Binder side chains at the surface of a YecA family protein

The binder covers a broad, largely acidic surface of its target, a YecA family protein from Pseudomonadota. Helices, short strands and loops all contribute, with hydrophobic patches set among the carboxylates. Every structure and every effect on binding described here is predicted by computation, and none is measured.

Target sequence: MPKQESFEEEEVTPALSEEEMDELDSFLMSDATTNEVMLLDCLDGFLTALASGPAMPKPEVWMPRIWGPTTADTPAFASDAQAARITDLLTRHLNAIVWSLQQDAEHFEPVFDLQVYEGDEHEYMDGEMWAHGFMTGIDMQRDKWKALFESRHGPVALRPIYLLGAAEITEAEEALVQTPAQREELSRQIPASIGWVYKFWAPQRRAADSARGKTADNETQKISRNAPCPCGSGRKYKKCCGATRVED

Starting minibinder, 70 residues: MIYQISKLRQELYLEQLFKYKDDISEEDFNNFYEMLIEGRAPLSLFLKMMKTFRRIRYKKGVFKRTWQKK

Modelled complex:
Amino acid sequence: MPKQESFEEEEVTPALSEEEMDELDSFLMSDATTNEVMLLDCLDGFLTALASGPAMPKPEVWMPRIWGPTTADTPAFASDAQAARITDLLTRHLNAIVWSLQQDAEHFEPVFDLQVYEGDEHEYMDGEMWAHGFMTGIDMQRDKWKALFESRHGPVALRPIYLLGAAEITEAEEALVQTPAQREELSRQIPASIGWVYKFWAPQRRAADSARGKTADNETQKISRNAPCPCGSGRKYKKCCGATRVED
Amino acid sequence: MIYQISKLRQELYLEQLFKYKDDISEEDFNNFYEMLIEGRAPLSLFLKMMKTFRRIRYKKGVFKRTWQKK
Repeated sequence: MPKQESFEEEEVTPALSEEEMDELDSFLMSDATTNEVMLLDCLDGFLTALASGPAMPKPEVWMPRIWGPTTADTPAFASDAQAARITDLLTRHLNAIVWSLQQDAEHFEPVFDLQVYEGDEHEYMDGEMWAHGFMTGIDMQRDKWKALFESRHGPVALRPIYLLGAAEITEAEEALVQTPAQREELSRQIPASIGWVYKFWAPQRRAADSARGKTADNETQKISRNAPCPCGSGRKYKKCCGATRVED
Repeated sequence: MIYQISKLRQELYLEQLFKYKDDISEEDFNNFYEMLIEGRAPLSLFLKMMKTFRRIRYKKGVFKRTWQKK
């Protein structure tokens, strides 16, 4: 049976362009968002946890968390068009992460911050905020992640991310993340951790996909008009971010 | 949950706090200052401070692309 590609045509490289990444970064930095927002590196970590984990939540569950913990953090979008554009960029970035992990999880390239210190010419790679985002993603599905934490090798594999991003670590563990060089070394280890985590959950993801009968084309990240708006307002998408704007 | 702030970070962020004093609300300035002087704070407040400084640098045009992939 020949495969029909008209509506199922997949992009070979669905990654956002550099300019699109800058566009998303600029929005997150803007006055449209509160100080609770996940900035770009934190956001990348958060989405990577969702993509590498045991199951993918629906957009109306995960997207509002990017803005902050409450509906008061809903962005002040300049227009319905901007809301739709930002929603599109976020969905495509997640899909790009999913695609990248499927191709070569061990060489996944996280989005990290760069830190520069007075009197030091070295630009430190710093995955601290990325790791916090990843741990936030775990927290959305804490019960489902329990099996990894209870496995023989899971805690060791997750250790770079855990040390950098967990809310509470022991005093002995705090000593391991004090300096820029220590954080950079742990950050360098994150791609290997992601590869291990992705492999750990792969059977469960395949089983869940088969049980739903929906496999292959990754079109599930579209927002239903009648679903709760991903902005976190609690209104239907068609009546919130997807609504026809009233003239300002 | 209480985050312990290393001496290196206290010194770094106190310098930035005073550098950006005019760009920060009085309430946020006082909260960040007290946190930094004590060397401990709720993690959420520490993260809020780091994001606040990053956003200020972005708006002042001293922002370099902080993200990298590779």

The binder lays its third helix across target Met29, Leu39 and Met129, while its tail runs beside target Phe112 and Leu114. Each mutant is made from, and compared with, the best design so far, called the reference.

Mutating binder phenylalanine 46 to tyrosine raises predicted affinity. In the third helix, phenylalanine has no lasting contact with the target, whereas tyrosine hydrogen bonds to target Glu128. The added hydroxyl probably gives an idle ring a way to reach the carboxylate. Binder Gln4 also gains a backbone hydrogen bond with target Ala167. This mutant becomes the reference.

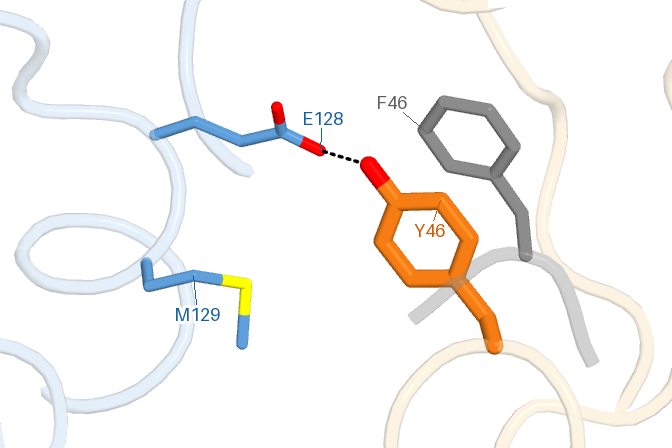
Binder phenylalanine 46 to tyrosine, with the old side chain gray, the new one orange, and target Glu128 and Met129 blue. Here and below, any dashes link polar atoms that lie close in one sampled model; only those that persist from model to model count as bonds in the text.

With tyrosine 3 to phenylalanine and lysine 70 to methionine, the binder comes out far behind in the prediction. Tyr3, in the first strand, hydrogen bonds to target Glu128 and rests against Ala167; phenylalanine only grazes them. At the tail's tip, Met70 keeps the backbone bond to target Pro110 and adds packing. The loosened strand therefore seems the likelier cause, though the mutations are not separated.

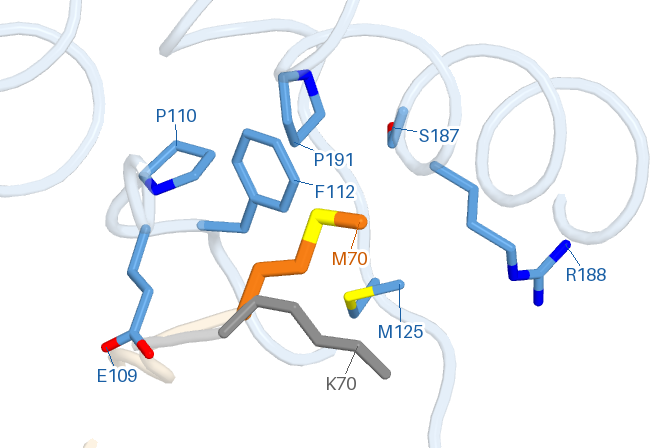
Binder lysine 70 to methionine, near target Pro110, Phe112 and Met125.

Changing lysine 7 to valine and glutamate 15 to aspartate ranks the binder far lower. Both lie in the first helix, where position 7 still skims target Gln178 and position 15 still holds a negative charge near target Glu118. These contacts do not explain the drop, although binder Tyr3 and Gln4 lose their hold on target Ala167.

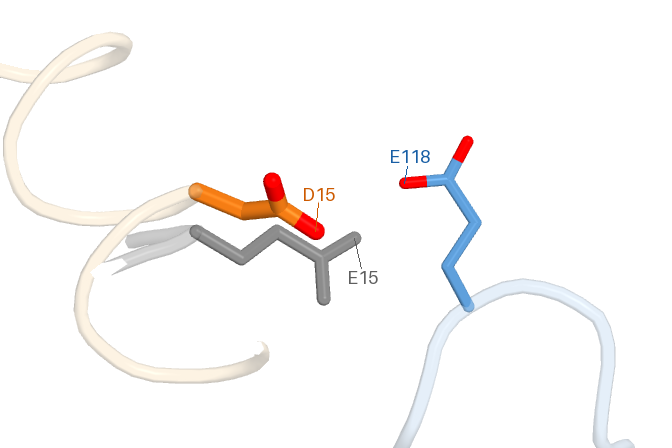
Binder glutamate 15 to aspartate, beside target Glu118.

The mutant pairing glutamine 4 to leucine with tryptophan 67 to phenylalanine underperforms badly in silico. In the tail, Trp67 lies against target Glu18, Met21, Asp25, Leu40 and Val111 and hydrogen bonds to Asp22. Phenylalanine, smaller and without a donor, retains only Leu40. In the first strand, Leu4 gives up hydrogen bonds to target Ala167 and Glu174. The binder shifts, and either loss could be responsible.

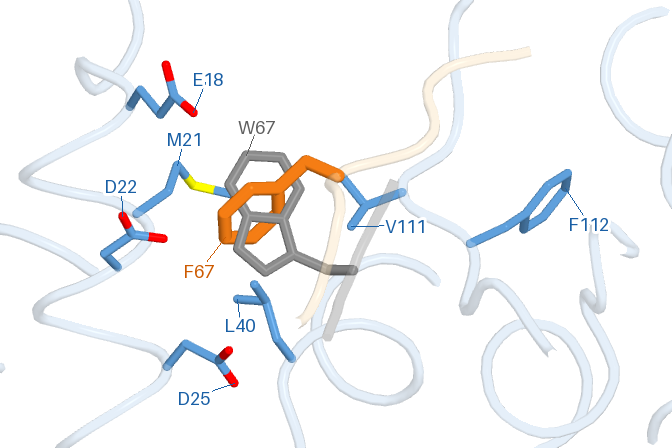
Binder tryptophan 67 to phenylalanine, among target Met21, Asp22, Leu40 and Val111.

Arginine 9 to glutamine, together with tyrosine 58 to lysine, comes out ahead in the prediction. Arg9, in the binder's first helix, forms salt bridges with target Asp126 and Glu128 but sits close to target Arg183. Glutamine hydrogen bonds to target Tyr117 and Glu128 without that repulsion. In the third helix, Lys58 keeps the packing against target Met29 and hydrogen bonds to Ser26. Either change may help, and both are carried forward.

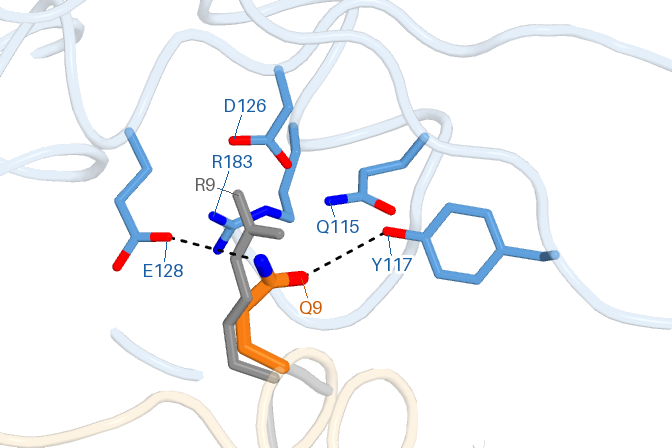
Binder arginine 9 to glutamine, with target Tyr117, Asp126, Glu128 and Arg183.

Predicted affinity holds about steady when lysine 70 goes to isoleucine. The binder's terminal residue keeps its backbone bond to target Pro110 and adds packing against Phe112, Met125 and Pro191. Perhaps a chain end is too mobile to profit from it. The reference keeps Lys70.

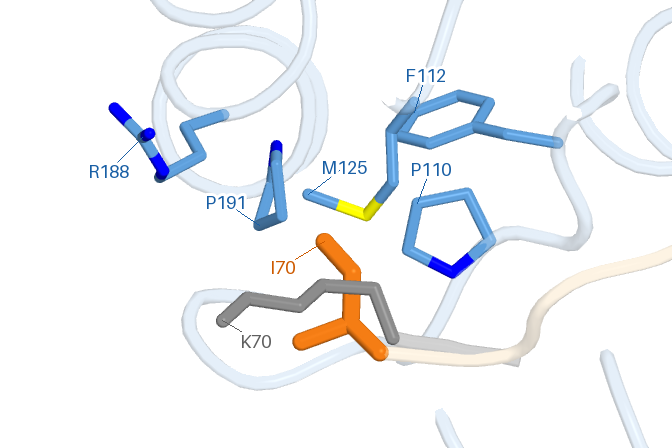
Binder lysine 70 to isoleucine, near target Pro110, Phe112, Met125 and Pro191.

Lysine 69 to arginine ranks about level with the reference. This tail lysine only brushes target Glu109, Pro110 and Val111. Arginine leans on Glu109 without forming a salt bridge, which apparently adds little, and it is not retained.

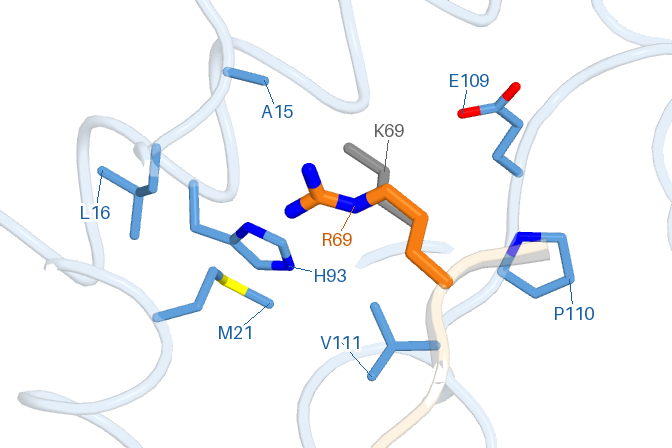
Binder lysine 69 to arginine, beside target Glu109, Pro110 and Val111.

A mutant with glutamine 4 to aspartate and arginine 57 to isoleucine performs much like the reference in silico. Binder Asp4 loses packing against target Glu168 but preserves the backbone bond with Ala167, suggesting that the main chain matters most here. In the third helix, Arg57 scarcely reaches target Asp113 and Gln115, so isoleucine's lack of contact seems to cost little. Neither mutation is kept.

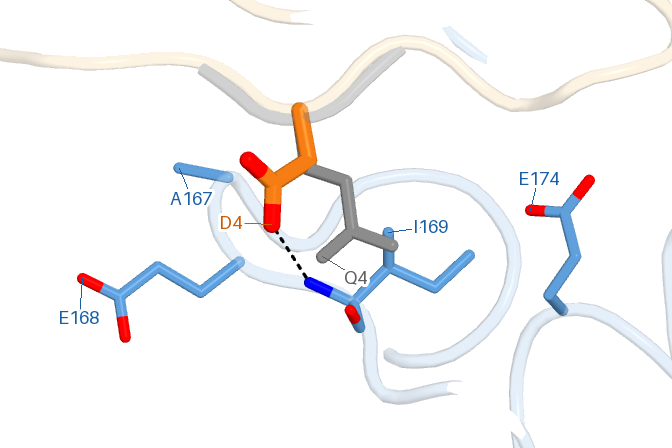
Binder glutamine 4 to aspartate, with target Ala167, Glu168, Ile169 and Glu174.

Predicted affinity falls steeply with lysine 58 to phenylalanine and phenylalanine 63 to histidine. Binder Phe58 touches target Ser26 and Met29 but cannot supply the hydrogen bond to Ser26. In the tail, Phe63 lies against target Leu114, Gln115, Val116 and Glu123, whereas the more polar histidine meets Met29 instead. Both the lost bond and the lost packing are plausible causes.

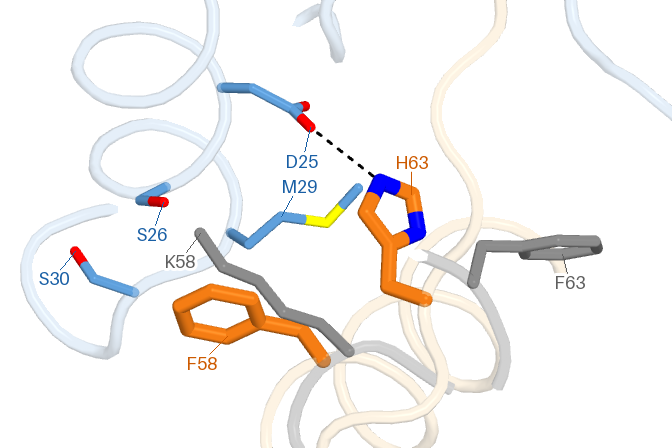
Binder lysine 58 to phenylalanine and phenylalanine 63 to histidine near target Ser26 and Met29, with the old binder laid onto the new pose.

On its own, lysine 51 to histidine ranks lower. From the binder's third helix, lysine stretches past target Met29 and Leu39 to hydrogen bond with the backbone of Ser30, Thr33 and Thr34 and the side chain of Thr33. Histidine bonds instead to the backbone of target Asn35 and Val37. A long, flexible side chain ending in an amine seems to suit this loop better than a short ring, and Lys51 stays.

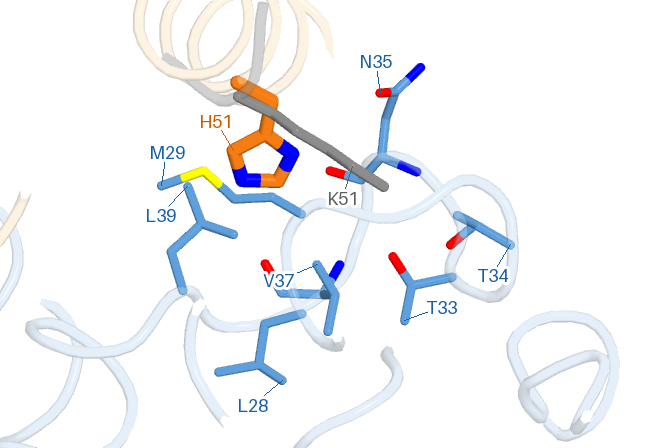
Binder lysine 51 to histidine, among target Met29, Thr33, Thr34, Asn35 and Val37.

Tyrosine 3 to tryptophan, combined with lysine 69 to threonine, comes out about even in the prediction. Binder Trp3 lacks the hydrogen bond to target Glu128 but spreads over Glu128, Met129, His132, Ala166 and Ala167. Broader packing may replace the bond, a compensation that Phe3 does not offer. Binder Thr69 remains as peripheral as lysine. The reference is unchanged.

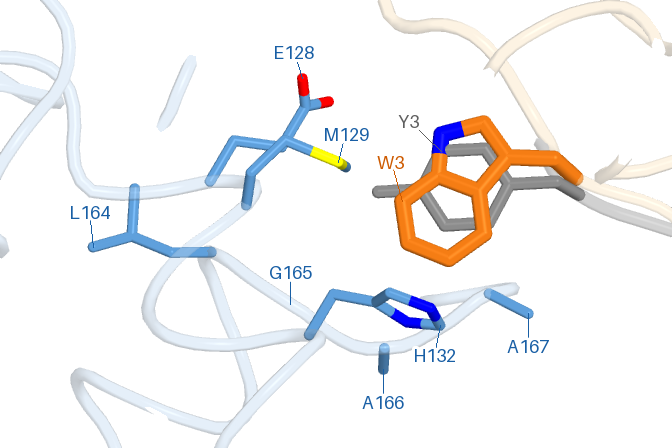
Binder tyrosine 3 to tryptophan, with target Glu128, Met129, His132 and Ala167.

Mutating serine 6 to lysine and leucine 47 to tyrosine hardly moves predicted affinity. In a binder loop, position 6 trades a hydrogen bond to target Arg183 for packing against Ile169. In the third helix, Leu47 is almost out of reach of the target, while tyrosine meets target Asn35, Glu36 and Met129 and hydrogen bonds to His132. Gains and losses may cancel, and neither mutation is adopted.

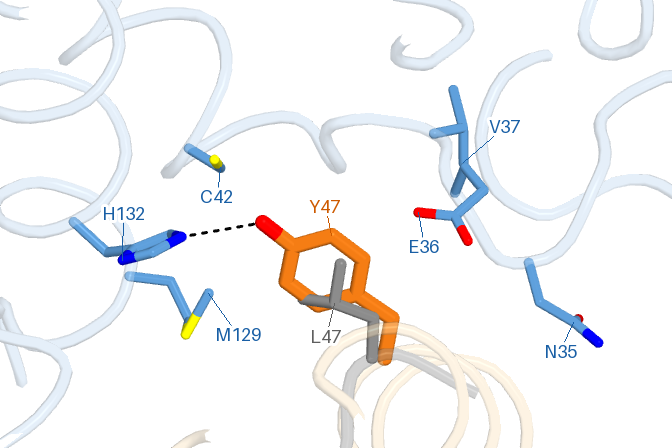
Binder leucine 47 to tyrosine, near target Asn35, Glu36, Met129 and His132.

Leucine 43 to lysine with lysine 58 to leucine underperforms by a wide margin in silico. Both sit in the binder's third helix. Lys43 gives up leucine's packing against target His132 and lies near a like charge, the target's Arg65. Leu58 keeps target Met29 but loses the bond to Ser26. The binder shifts, and its first strand loses hydrogen bonds to target Glu128 and Ala167. Either mutation could drive this.

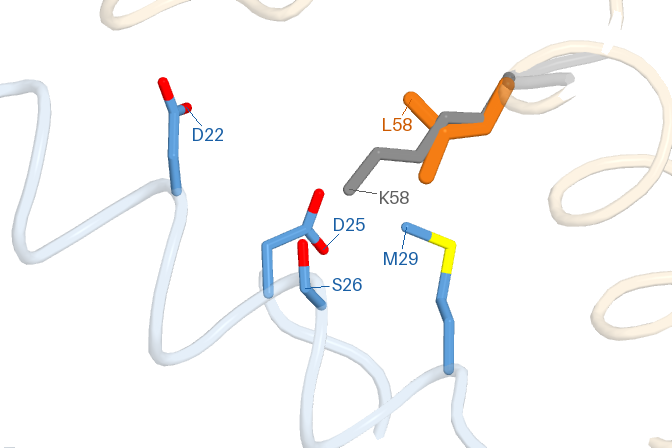
Binder lysine 58 to leucine, beside target Asp22, Asp25, Ser26 and Met29.

The mutant carrying lysine 69 to alanine and lysine 70 to leucine roughly ties with the reference in the prediction. Binder Ala69 hardly meets the target. Leu70 keeps the backbone bond to target Pro110 and adds packing much as isoleucine does, again with no evident benefit. Both lysines remain.

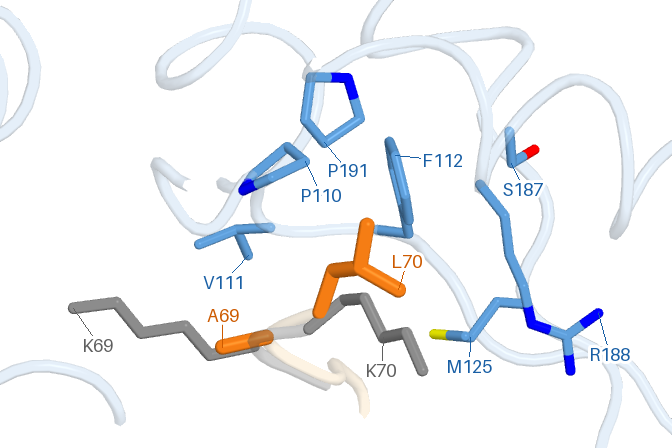
Binder lysine 69 to alanine and lysine 70 to leucine, with target Pro110, Val111, Phe112 and Met125.

Methionine 50 to isoleucine plus arginine 65 to methionine outperforms the reference in silico. In the third helix, either side chain at position 50 rests against target Met129. In the tail, position 65 exchanges a salt bridge with target Glu18 for packing against Leu40, Asp41 and Phe112. Binder Lys64 gains a backbone bond with target Leu114, and binder Lys58 a salt bridge with target Asp22. A better seated tail is a plausible explanation, though neither mutation is tested alone. Both are kept.

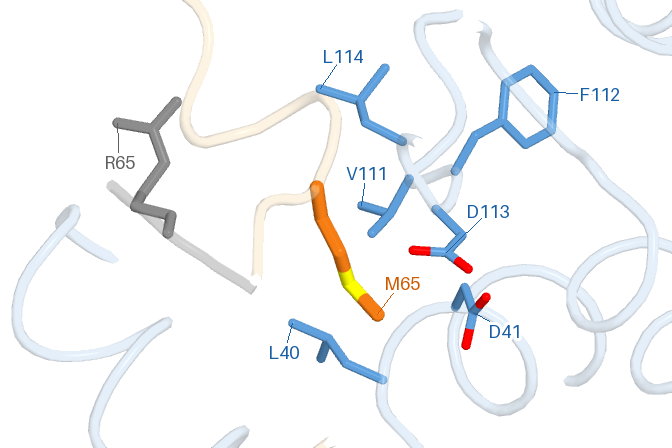
Binder arginine 65 to methionine near target Leu40, Asp41 and Phe112, with the old binder laid onto the new pose.

This mutant is the best of the series. It carries Gln9, Tyr46, Ile50, Lys58 and Met65, ranks far higher than the start, and has a confidently predicted interface.

Final sequence: MIYQISKLQQELYLEQLFKYKDDISEEDFNNFYEMLIEGRAPLSLYLKMIKTFRRIRKKKGVFKMTWQKK

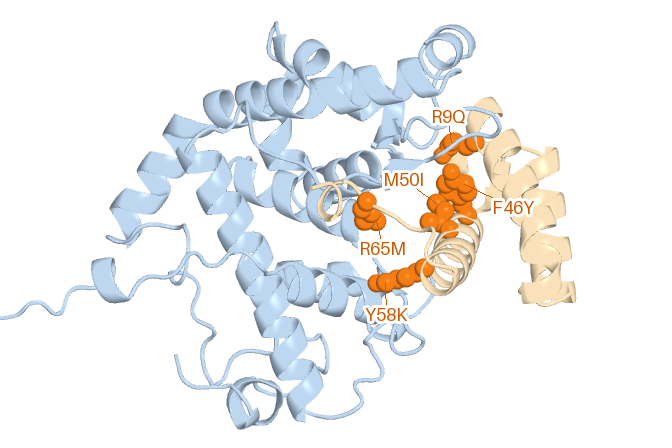
The whole final complex, with the target pale blue, the binder pale orange, and side chains that differ from the start as orange spheres.

The predictions favor a binder that offers hydrogen bond donors to this acidic surface and covers its hydrophobic patches. Near target Glu128, that means tyrosine at binder position 46, tyrosine or tryptophan at 3, and probably neutral glutamine at 9, with the backbone of position 4 held against target Ala167. Along the third helix, they favor lysine at 51 and, judging from paired mutations, lysine at 58 and hydrophobic residues at 43 and 50. Binder Arg54 and Arg55 supply salt bridges but are never varied. In the tail, the favored design sets Met65 and Trp67 around target Leu40, while positions 69 and 70 accept several side chains without gain.

The predictions disfavor histidine at binder position 51. Less certainly, because each comes with a partner mutation, they also argue against phenylalanine at 3 or 67, leucine at 4, lysine at 43, a nonpolar residue at 58, histidine at 63, and valine at 7 together with aspartate at 15.